Nanobody designs against a cyanobacterial DUF4864 protein

Target, a DUF4864 domain-containing protein from Cyanophyceae: MGEHFLSEPALVPNSAQSAERSLSAADLAAIQTVITQQITAFQADEAAMAFSFASPEIQARFQTADQFMDMVRSEYPSVYRPQSVNFEAVEIVQGSPVQAVTLLGPAGQWVTAFYQMERQADDTWRIAGCILIPLPGETI

Starting nanobody (VHH): EVQLVESGGGQVETGGSLRLSCQASGSILSFFLVAWFRQRPGKEREFVATITIGRGSTTYGSSVKGRFTISRDNAKSTVYLQMNSLKPEDTAVYYCYAARGFDRSWGQGTQVTVSS

Backbone model:
């Protein structure tokens, strides 16, 4: 505790806080592109390509593209083989964008995927998480 | 490892109200969202409500919309489900669910029984 504000000399708060300052239209488009490219890679069974869109933390956790792909096939069927993909609003959660995407799954089930997005040092985007909620679109 | 503990279940008459709580052992801010699911007798687990941890955006299952309200208290690491106008078909075990990255955590569940 020697360094008062520092507590943080590493200091700086976790840095994703900057996302509260808004996302540009280019950022929103880039996020959608990354998600679309990963889904396309799943549809083509290109494990290495699909894995390349995951954040470094996710890559370290799953270790290989094949292990990641196996998890996706078993736990994320609507992302692995969607019949339709509809992008919804983006919300900032603790400085990180969360992109909601409504998917029609391979068995005709509607789900919403919440993609946690992570900006990289080179200004590209990666997927740091994805949660499926079995929600049909709530439209009248 | 984060643990989720539900509480607030019990027996209530039709038309009554209950408030469920889901408390996380660590900071709830480590998740993108928290949700409630339920499992009615003889049925598969089904979605009830979700709340994002940032702005608090909410979504509800069609059978509970207008009757149930999900909310959060980040300082207490707790998510609530206020259940009003309860019906016998709301009888179920209610589970808290939270997600971060590709990790999913489930609570042990709390029983809600709505008598006619």
């Amino acid at each position: 505790m020697g360094e008062h504000f520092l507590s943080e000399p590493a200091l700086v708060p976790n840095s994703a806080q900057s996302a509260e300052r808004s996302l540009s239209a280019a950022d929103l488009a880039a996020i959608q592109t990354v998600i679309t490219q990963q889904i396309t890679a799943f549809q083509a069974d290109e494990a290495a390509m699909a894995f390349s869109f995951a954040s470094p933390e996710i890559q370290a956790r799953f270790q290989t593209a094949d292990q990641f792909m196996d998890m996706v096939r078993s736990e994320y069927p609507s992302v692995y083989r969607p019949q339709s993909v509809n992008f919804e609003a983006v919300e900032i959660v603790q400085g990180s964008p969360v992109q909601a995407v409504t998917l029609l799954g391979p068995a005709g089930q509607w789900v919403t995927a919440f993609y946690q997005m992570e900006r990289q040092a080179d200004d590209t985007w990666r997927i740091a998480g994805c949660i499926l909620i079995p929600l049909p679109g709530e439209t009248i | 490892e984060v643990q989720l503990v539900e509480s607030g279940g019990g027996q209530v008459e039709t038309g009554g109200s209950l408030r469920l709580s889901c408390q996380a052992s660590g900071s709830i801010l480590s998740f993108f969202l928290v949700a409630w699911f339920r499992q009615r007798p003889g049925k598969e687990r089904e979605f009830v409500a979700t709340i994002t941890i940032g702005r608090g955006s909410t979504t509800y299952g069609s059978s509970v919309k207008g009757r149930f309200t999900i909310s959060r208290d980040n300082a207490k690491s707790t998510v609530y489900l206020q259940m009003n106008s309860l019906k016998p078909e709301d009888t179920a075990v209610y589970y808290c669910y939270a997600a971060r990255g590709f990790d999913r955590s489930w609570g042990q569940g709390t029983q809600v029984t709505v008598s006619s």

Numbering runs sequentially along each chain, not by an antibody scheme. All structures and outcomes here are computed predictions, not measurements.

The site spans target strands and neighbouring helices. The binder's CDR1 and framework cover a hydrophobic strand surface that includes target Phe114, Ile131 and Ile133, while CDR2 meets target Glu91. CDR3 reaches the helices around target Ile58, Arg61 and Glu75. Each design is compared with the reference, the best so far, which is initially the starting nanobody.

1. A35E changes binder Ala35 in CDR1, which just grazes target Ile133. Checked in silico, it looks like a major downgrade, and the reference stays. No reliable binding pose emerges. Glutamate probably forces a larger, charged group against a hydrophobic surface that cannot compensate it for lost water.

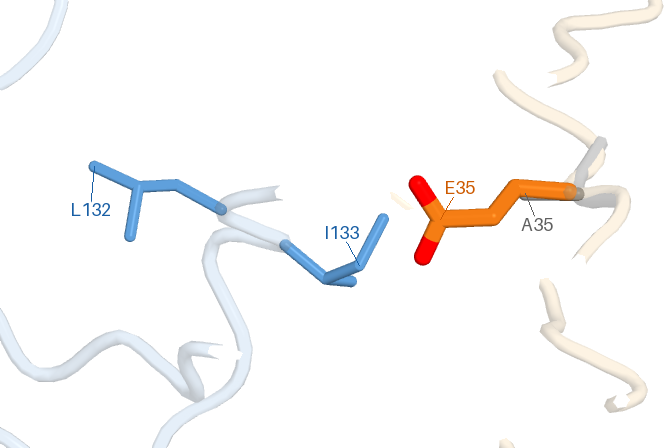
A35E laid onto the reference pose, with the old side chain in gray, the new one in orange and target Leu132 and Ile133 in blue. Dashes in these pictures mark polar contacts in a single prediction; a bond that most other predictions lack is treated as absent in the text.

2. G56S adds a side chain to binder Gly56 in CDR2, which has only faint contact with target Glu91. In complex with the target, the variant is predicted to be affinity-neutral, and it is not kept. Serine is just as peripheral, and binder Phe47 loses contact with target Leu135. The position seems to tolerate a small side chain without using it.

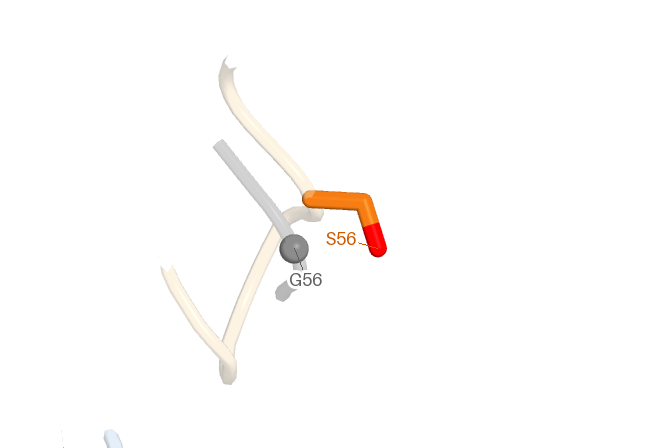
G56S, with no target residue near enough to be drawn.

3. D103S replaces binder Asp103 in CDR3, the salt-bridge partner of target Arg61. The modelled interface after this change is plausibly less stable, so aspartate stays. The binder's placement becomes uncertain. Serine is shorter and uncharged, which suggests that the ion pair helps anchor the loop.

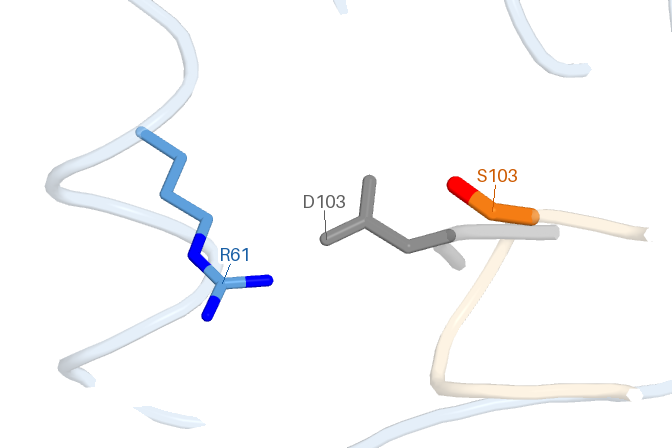
D103S with target Arg61.

4. G101V alters binder Gly101 in CDR3, whose backbone hydrogen-bonds to that of target Cys130. The variant gives a predicted affinity loss and is dropped. The complex cannot be modelled with confidence. Backbone pairing needs a close approach, and branched valine may crowd it or disfavor the loop shape that glycine allows.

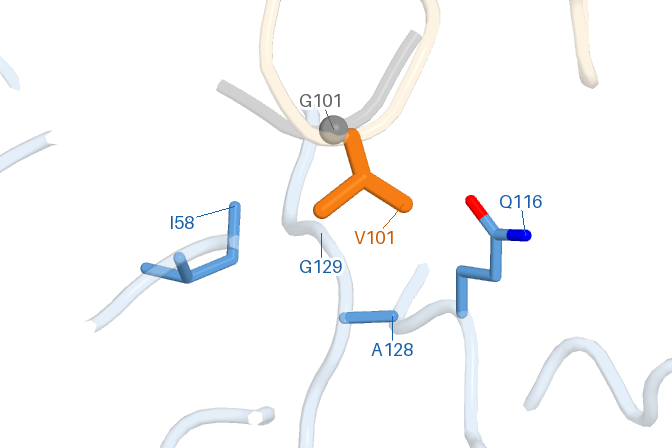
G101V laid onto the reference pose, with target Ile58, Gln116, Ala128 and Gly129.

5. F31E swaps binder Phe31 in CDR1, which only brushes target Val93, for an acid. In silico this looks like a downgrade, and phenylalanine is retained. No dependable pose is found. So light a contact does not explain the result, though the ring may support the shape of CDR1.

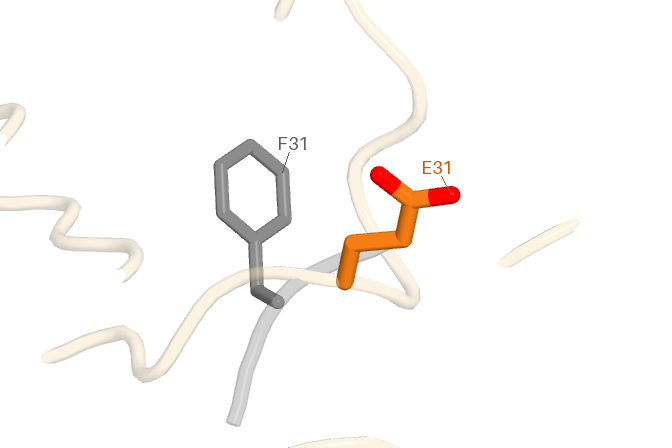
F31E, with no target residue within drawing range.

6. T52D changes binder Thr52 in CDR2, which rests against target Glu91 and hydrogen-bonds to it. The variant is predicted to reduce affinity and is set aside. It has no well-defined position on the target. Replacing a hydroxyl with a carboxylate next to glutamate likely turns attraction into repulsion.

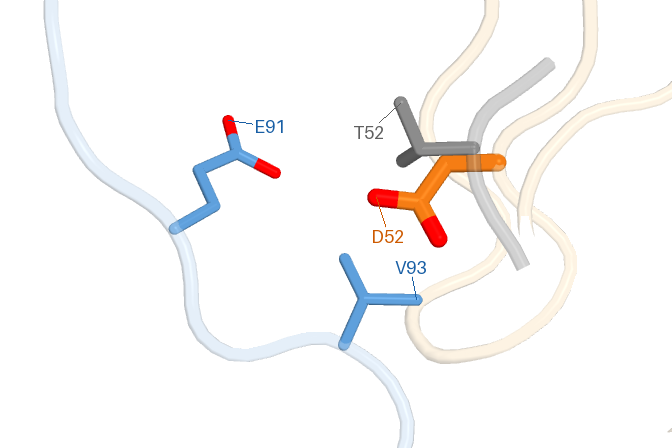
T52D with target Glu91 and Val93.

7. G54H puts a ring on binder Gly54 in CDR2, which skims target Glu91, Ile92 and Val93. The modelled interface is plausibly far more stable, and this design becomes the reference. Histidine lies against target Val93 and Gln94, and the binder shifts so that its framework Phe37 and Trp106 reach target Ile140. Binder Thr52 loses its hydrogen bond to target Glu91, and contacts from binder Phe32 to target Gln116 and binder Phe47 to target Leu135 lapse. Filling unused space along the strand, together with the new seating, apparently outweighs these losses.

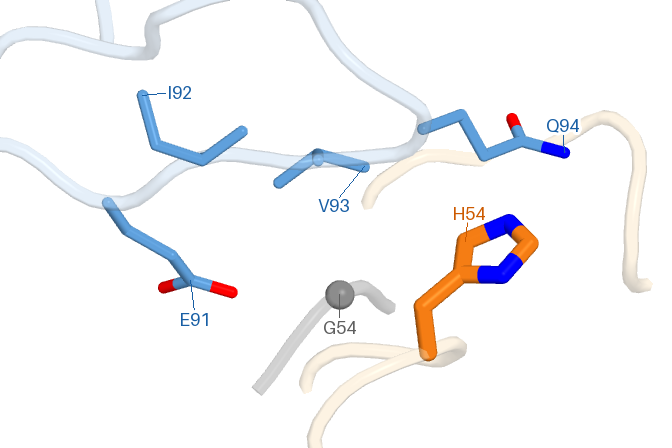
G54H with target Glu91, Ile92, Val93 and Gln94.

8. F102I changes binder Phe102 in CDR3, which sits among target Ile58, Met71, Tyr76, Ala128, Gly129 and Cys130. The result is a predicted affinity gain, and the reference now carries G54H/F102I. Isoleucine contacts target Ile58, Arg61 and Phe62. The pose moves again, bringing binder Thr59 onto target Pro136 and giving up both contacts with target Ile140. The branched side chain may suit the helix face well, although the benefit could also come from the shift.

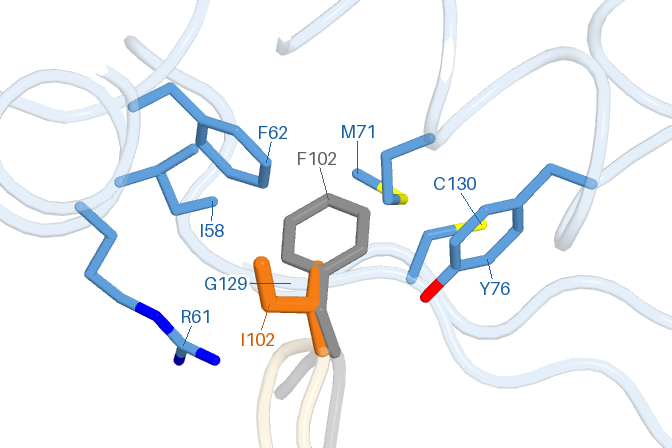
F102I with target Ile58, Arg61, Phe62, Met71, Tyr76, Gly129 and Cys130.

9. S57R lengthens binder Ser57 in CDR2, which initially hydrogen-bonded to target Glu91 but has no persistent contact in the current reference. Checked in silico, it looks like an upgrade, making G54H/S57R/F102I the reference. Arginine lies along target Glu91 and forms a salt bridge with it. Binder Arg55 leaves that glutamate, and binder Phe37 regains target Ile140. Greater reach and a complementary charge are the likely reasons.

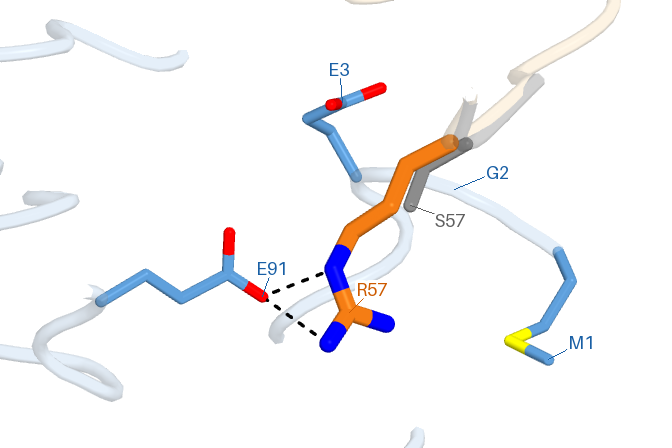
S57R with target Glu91 and the N-terminal Met1, Gly2 and Glu3.

10. H54Y replaces binder His54, which now contacts target Val93 and Gln94 and hydrogen-bonds to the latter. The variant is predicted to be affinity-reducing, so histidine stays. Tyrosine keeps the same partners and a hydrogen bond to target Gln94, leaving the difference unexplained by contacts. The smaller ring may simply fit better.

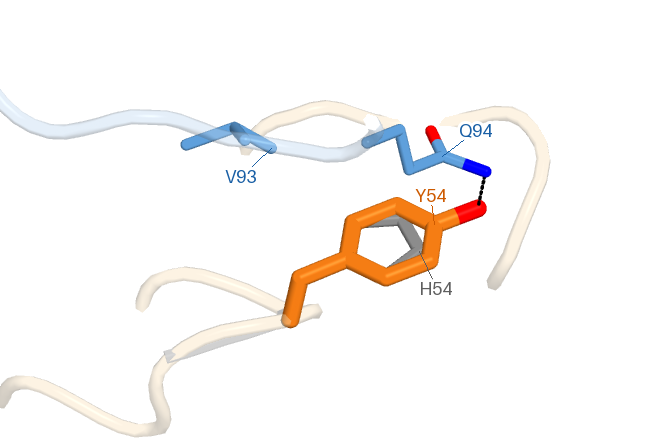
H54Y with target Val93 and Gln94.

11. R57L exchanges binder Arg57, salt-bridged to target Glu91, for a hydrophobic residue. The modelled interface is plausibly less stable, and the change is discarded. Leucine hardly reaches the glutamate. Binder Arg55 also loses a hydrogen bond to the backbone of target Ile92, and binder Arg104 fits less closely against target Glu75. With serine also behind arginine, this position appears to need a long, positive side chain.

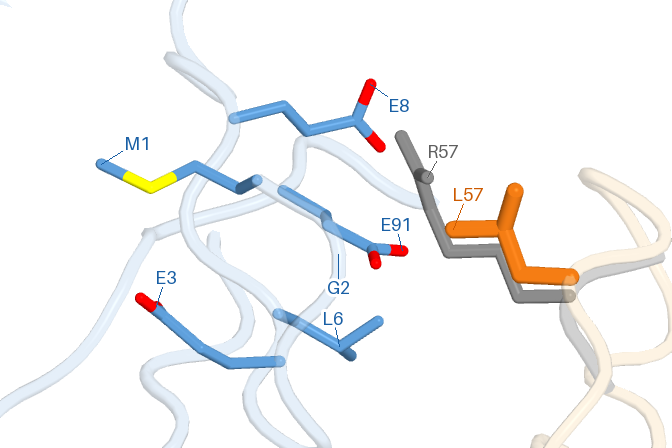
R57L with target Glu91, Met1, Gly2, Glu3, Leu6 and Glu8.

12. R55F changes binder Arg55 in CDR2, which hydrogen-bonds to the backbone of target Ile92. Predicted affinity falls, and the reference holds. The ring lies against target Glu91, Ile92 and Val93 without that bond, and binder Arg104 again loosens against target Glu75. Nonpolar contact seems a poor substitute for a polar group that satisfies exposed strand backbone.

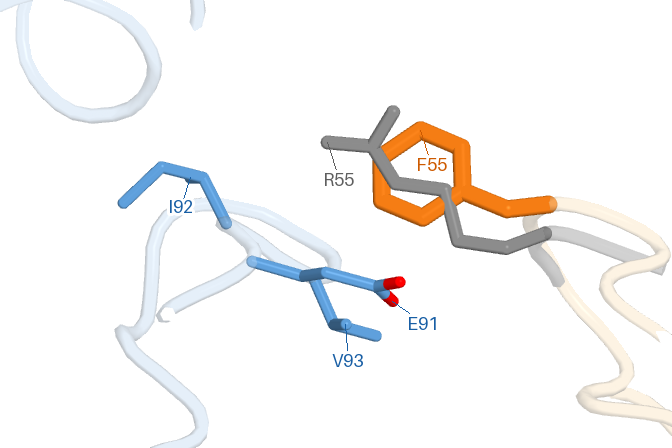
R55F with target Glu91, Ile92 and Val93.

13. D103Y puts an aromatic residue in place of binder Asp103, still paired with target Arg61. In silico it looks like a large downgrade and is not kept. Tyrosine finds no lasting partner, and the pose shifts. Binder Leu29, Phe32 and Arg55 pick up contacts with target Gln94, Val93 and Glu91 respectively, but binder His54 and Arg55 lose their hydrogen bonds and binder Arg57 fits less closely against target Glu91. As with serine, the missing negative charge is the likely cause, here with effects reaching CDR2.

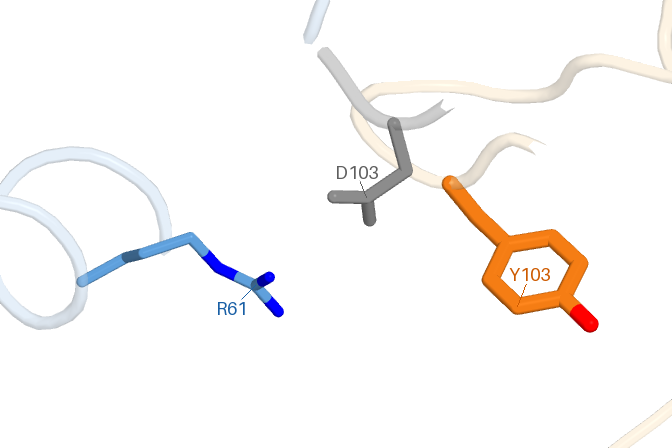
D103Y with target Arg61.

14. I102Y returns a ring to the place of binder Ile102, which contacts target Ile58, Arg61 and Phe62. The variant is predicted to be affinity-neutral, so isoleucine remains. Tyrosine touches target Ile58, Phe62, Phe68, Met71, Tyr76, Gly129 and Cys130, while binder Arg55 loses its bond to target Ile92. The pocket evidently has room for a ring, but the wider contact brings no net benefit, perhaps because of the loss in CDR2.

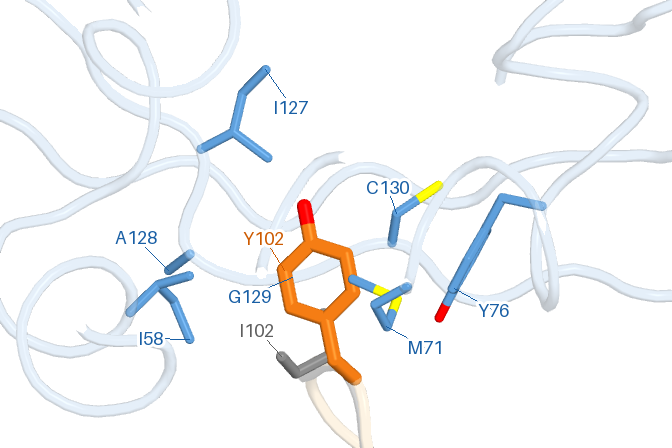
I102Y with target Ile58, Met71, Tyr76, Ile127, Ala128, Gly129 and Cys130.

15. I102K introduces a charge at binder Ile102, beside target Ile58, Arg61 and Phe62. The modelled interface is plausibly much less stable, and the reference is unchanged. No trustworthy pose results. Lysine would probably bury a positive charge in a hydrophobic pocket close to target Arg61, a cost that phenylalanine, isoleucine and tyrosine all avoid.

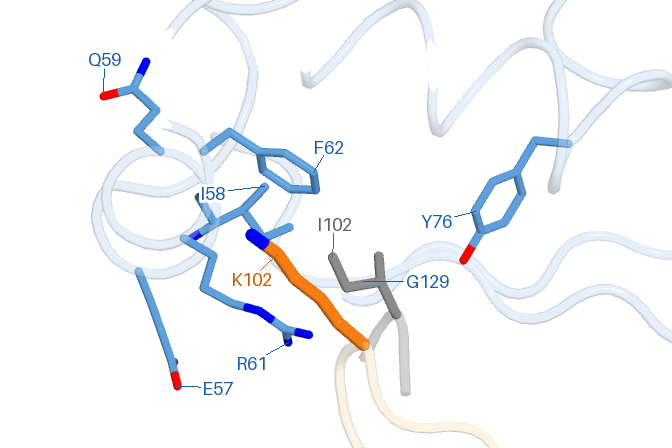
I102K laid onto the reference pose, with nearby target residues including Ile58, Arg61, Phe62 and Tyr76.

16. R55W places a bulky ring at binder Arg55, the hydrogen-bond donor to the backbone of target Ile92. It gives a large predicted affinity loss, and arginine stays. Tryptophan contacts only target Val93, and binder Phe37 loses target Ile140. Like phenylalanine, it gives up the backbone bond and a positive charge near target Glu91, and its size may add to the penalty.

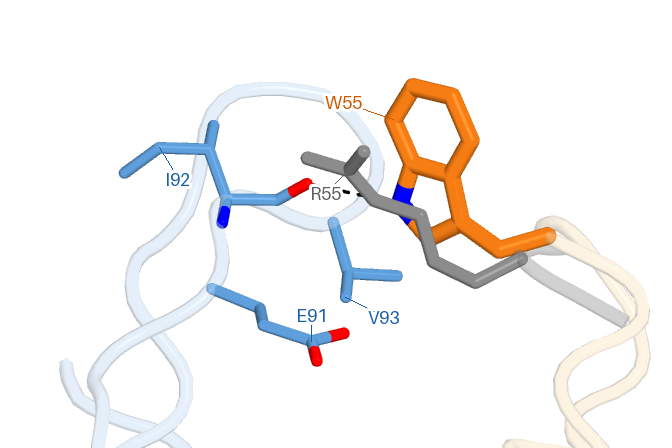
R55W with target Glu91, Ile92 and Val93.

The best design overall is G54H/S57R/F102I, from design 9. It has a confidently modelled interface and is predicted to bind far better than the starting nanobody.

Final sequence: EVQLVESGGGQVETGGSLRLSCQASGSILSFFLVAWFRQRPGKEREFVATITIHRGRTTYGSSVKGRFTISRDNAKSTVYLQMNSLKPEDTAVYYCYAARGIDRSWGQGTQVTVSS

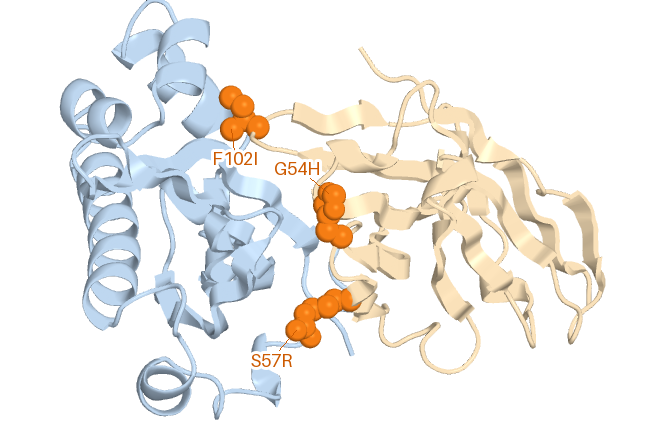
The final complex, with the target in pale blue, the binder in pale orange and the side chains that differ from the start as orange spheres.

Along the target strand from Glu91 to Gln94, the predictions favor polar, mostly positive partners in CDR2. Binder Arg57 pairs with target Glu91, binder Arg55 bonds to the backbone of target Ile92, and binder His54 covers target Val93 and Gln94 better than glycine or tyrosine does. An acid at binder position 52, aromatics at 55 and leucine at 57 are disfavored.

In CDR3, they favor glycine at 101 for backbone pairing with target Cys130, an uncharged, largely hydrophobic residue such as isoleucine or tyrosine at 102, and aspartate at 103 facing target Arg61. Valine at 101, lysine at 102 and loss of the acid at 103 are best avoided. Binder Arg104, never varied, adds a salt bridge to target Glu75.

Binder Phe32, Leu33, Phe37, Phe47 and Ala99, also never varied, cover the hydrophobic surface around target Phe114, Ile131, Ile133 and Pro134. The predictions favor keeping CDR1 nonpolar at positions 31 and 35, where glutamate leaves the complex without a clear pose.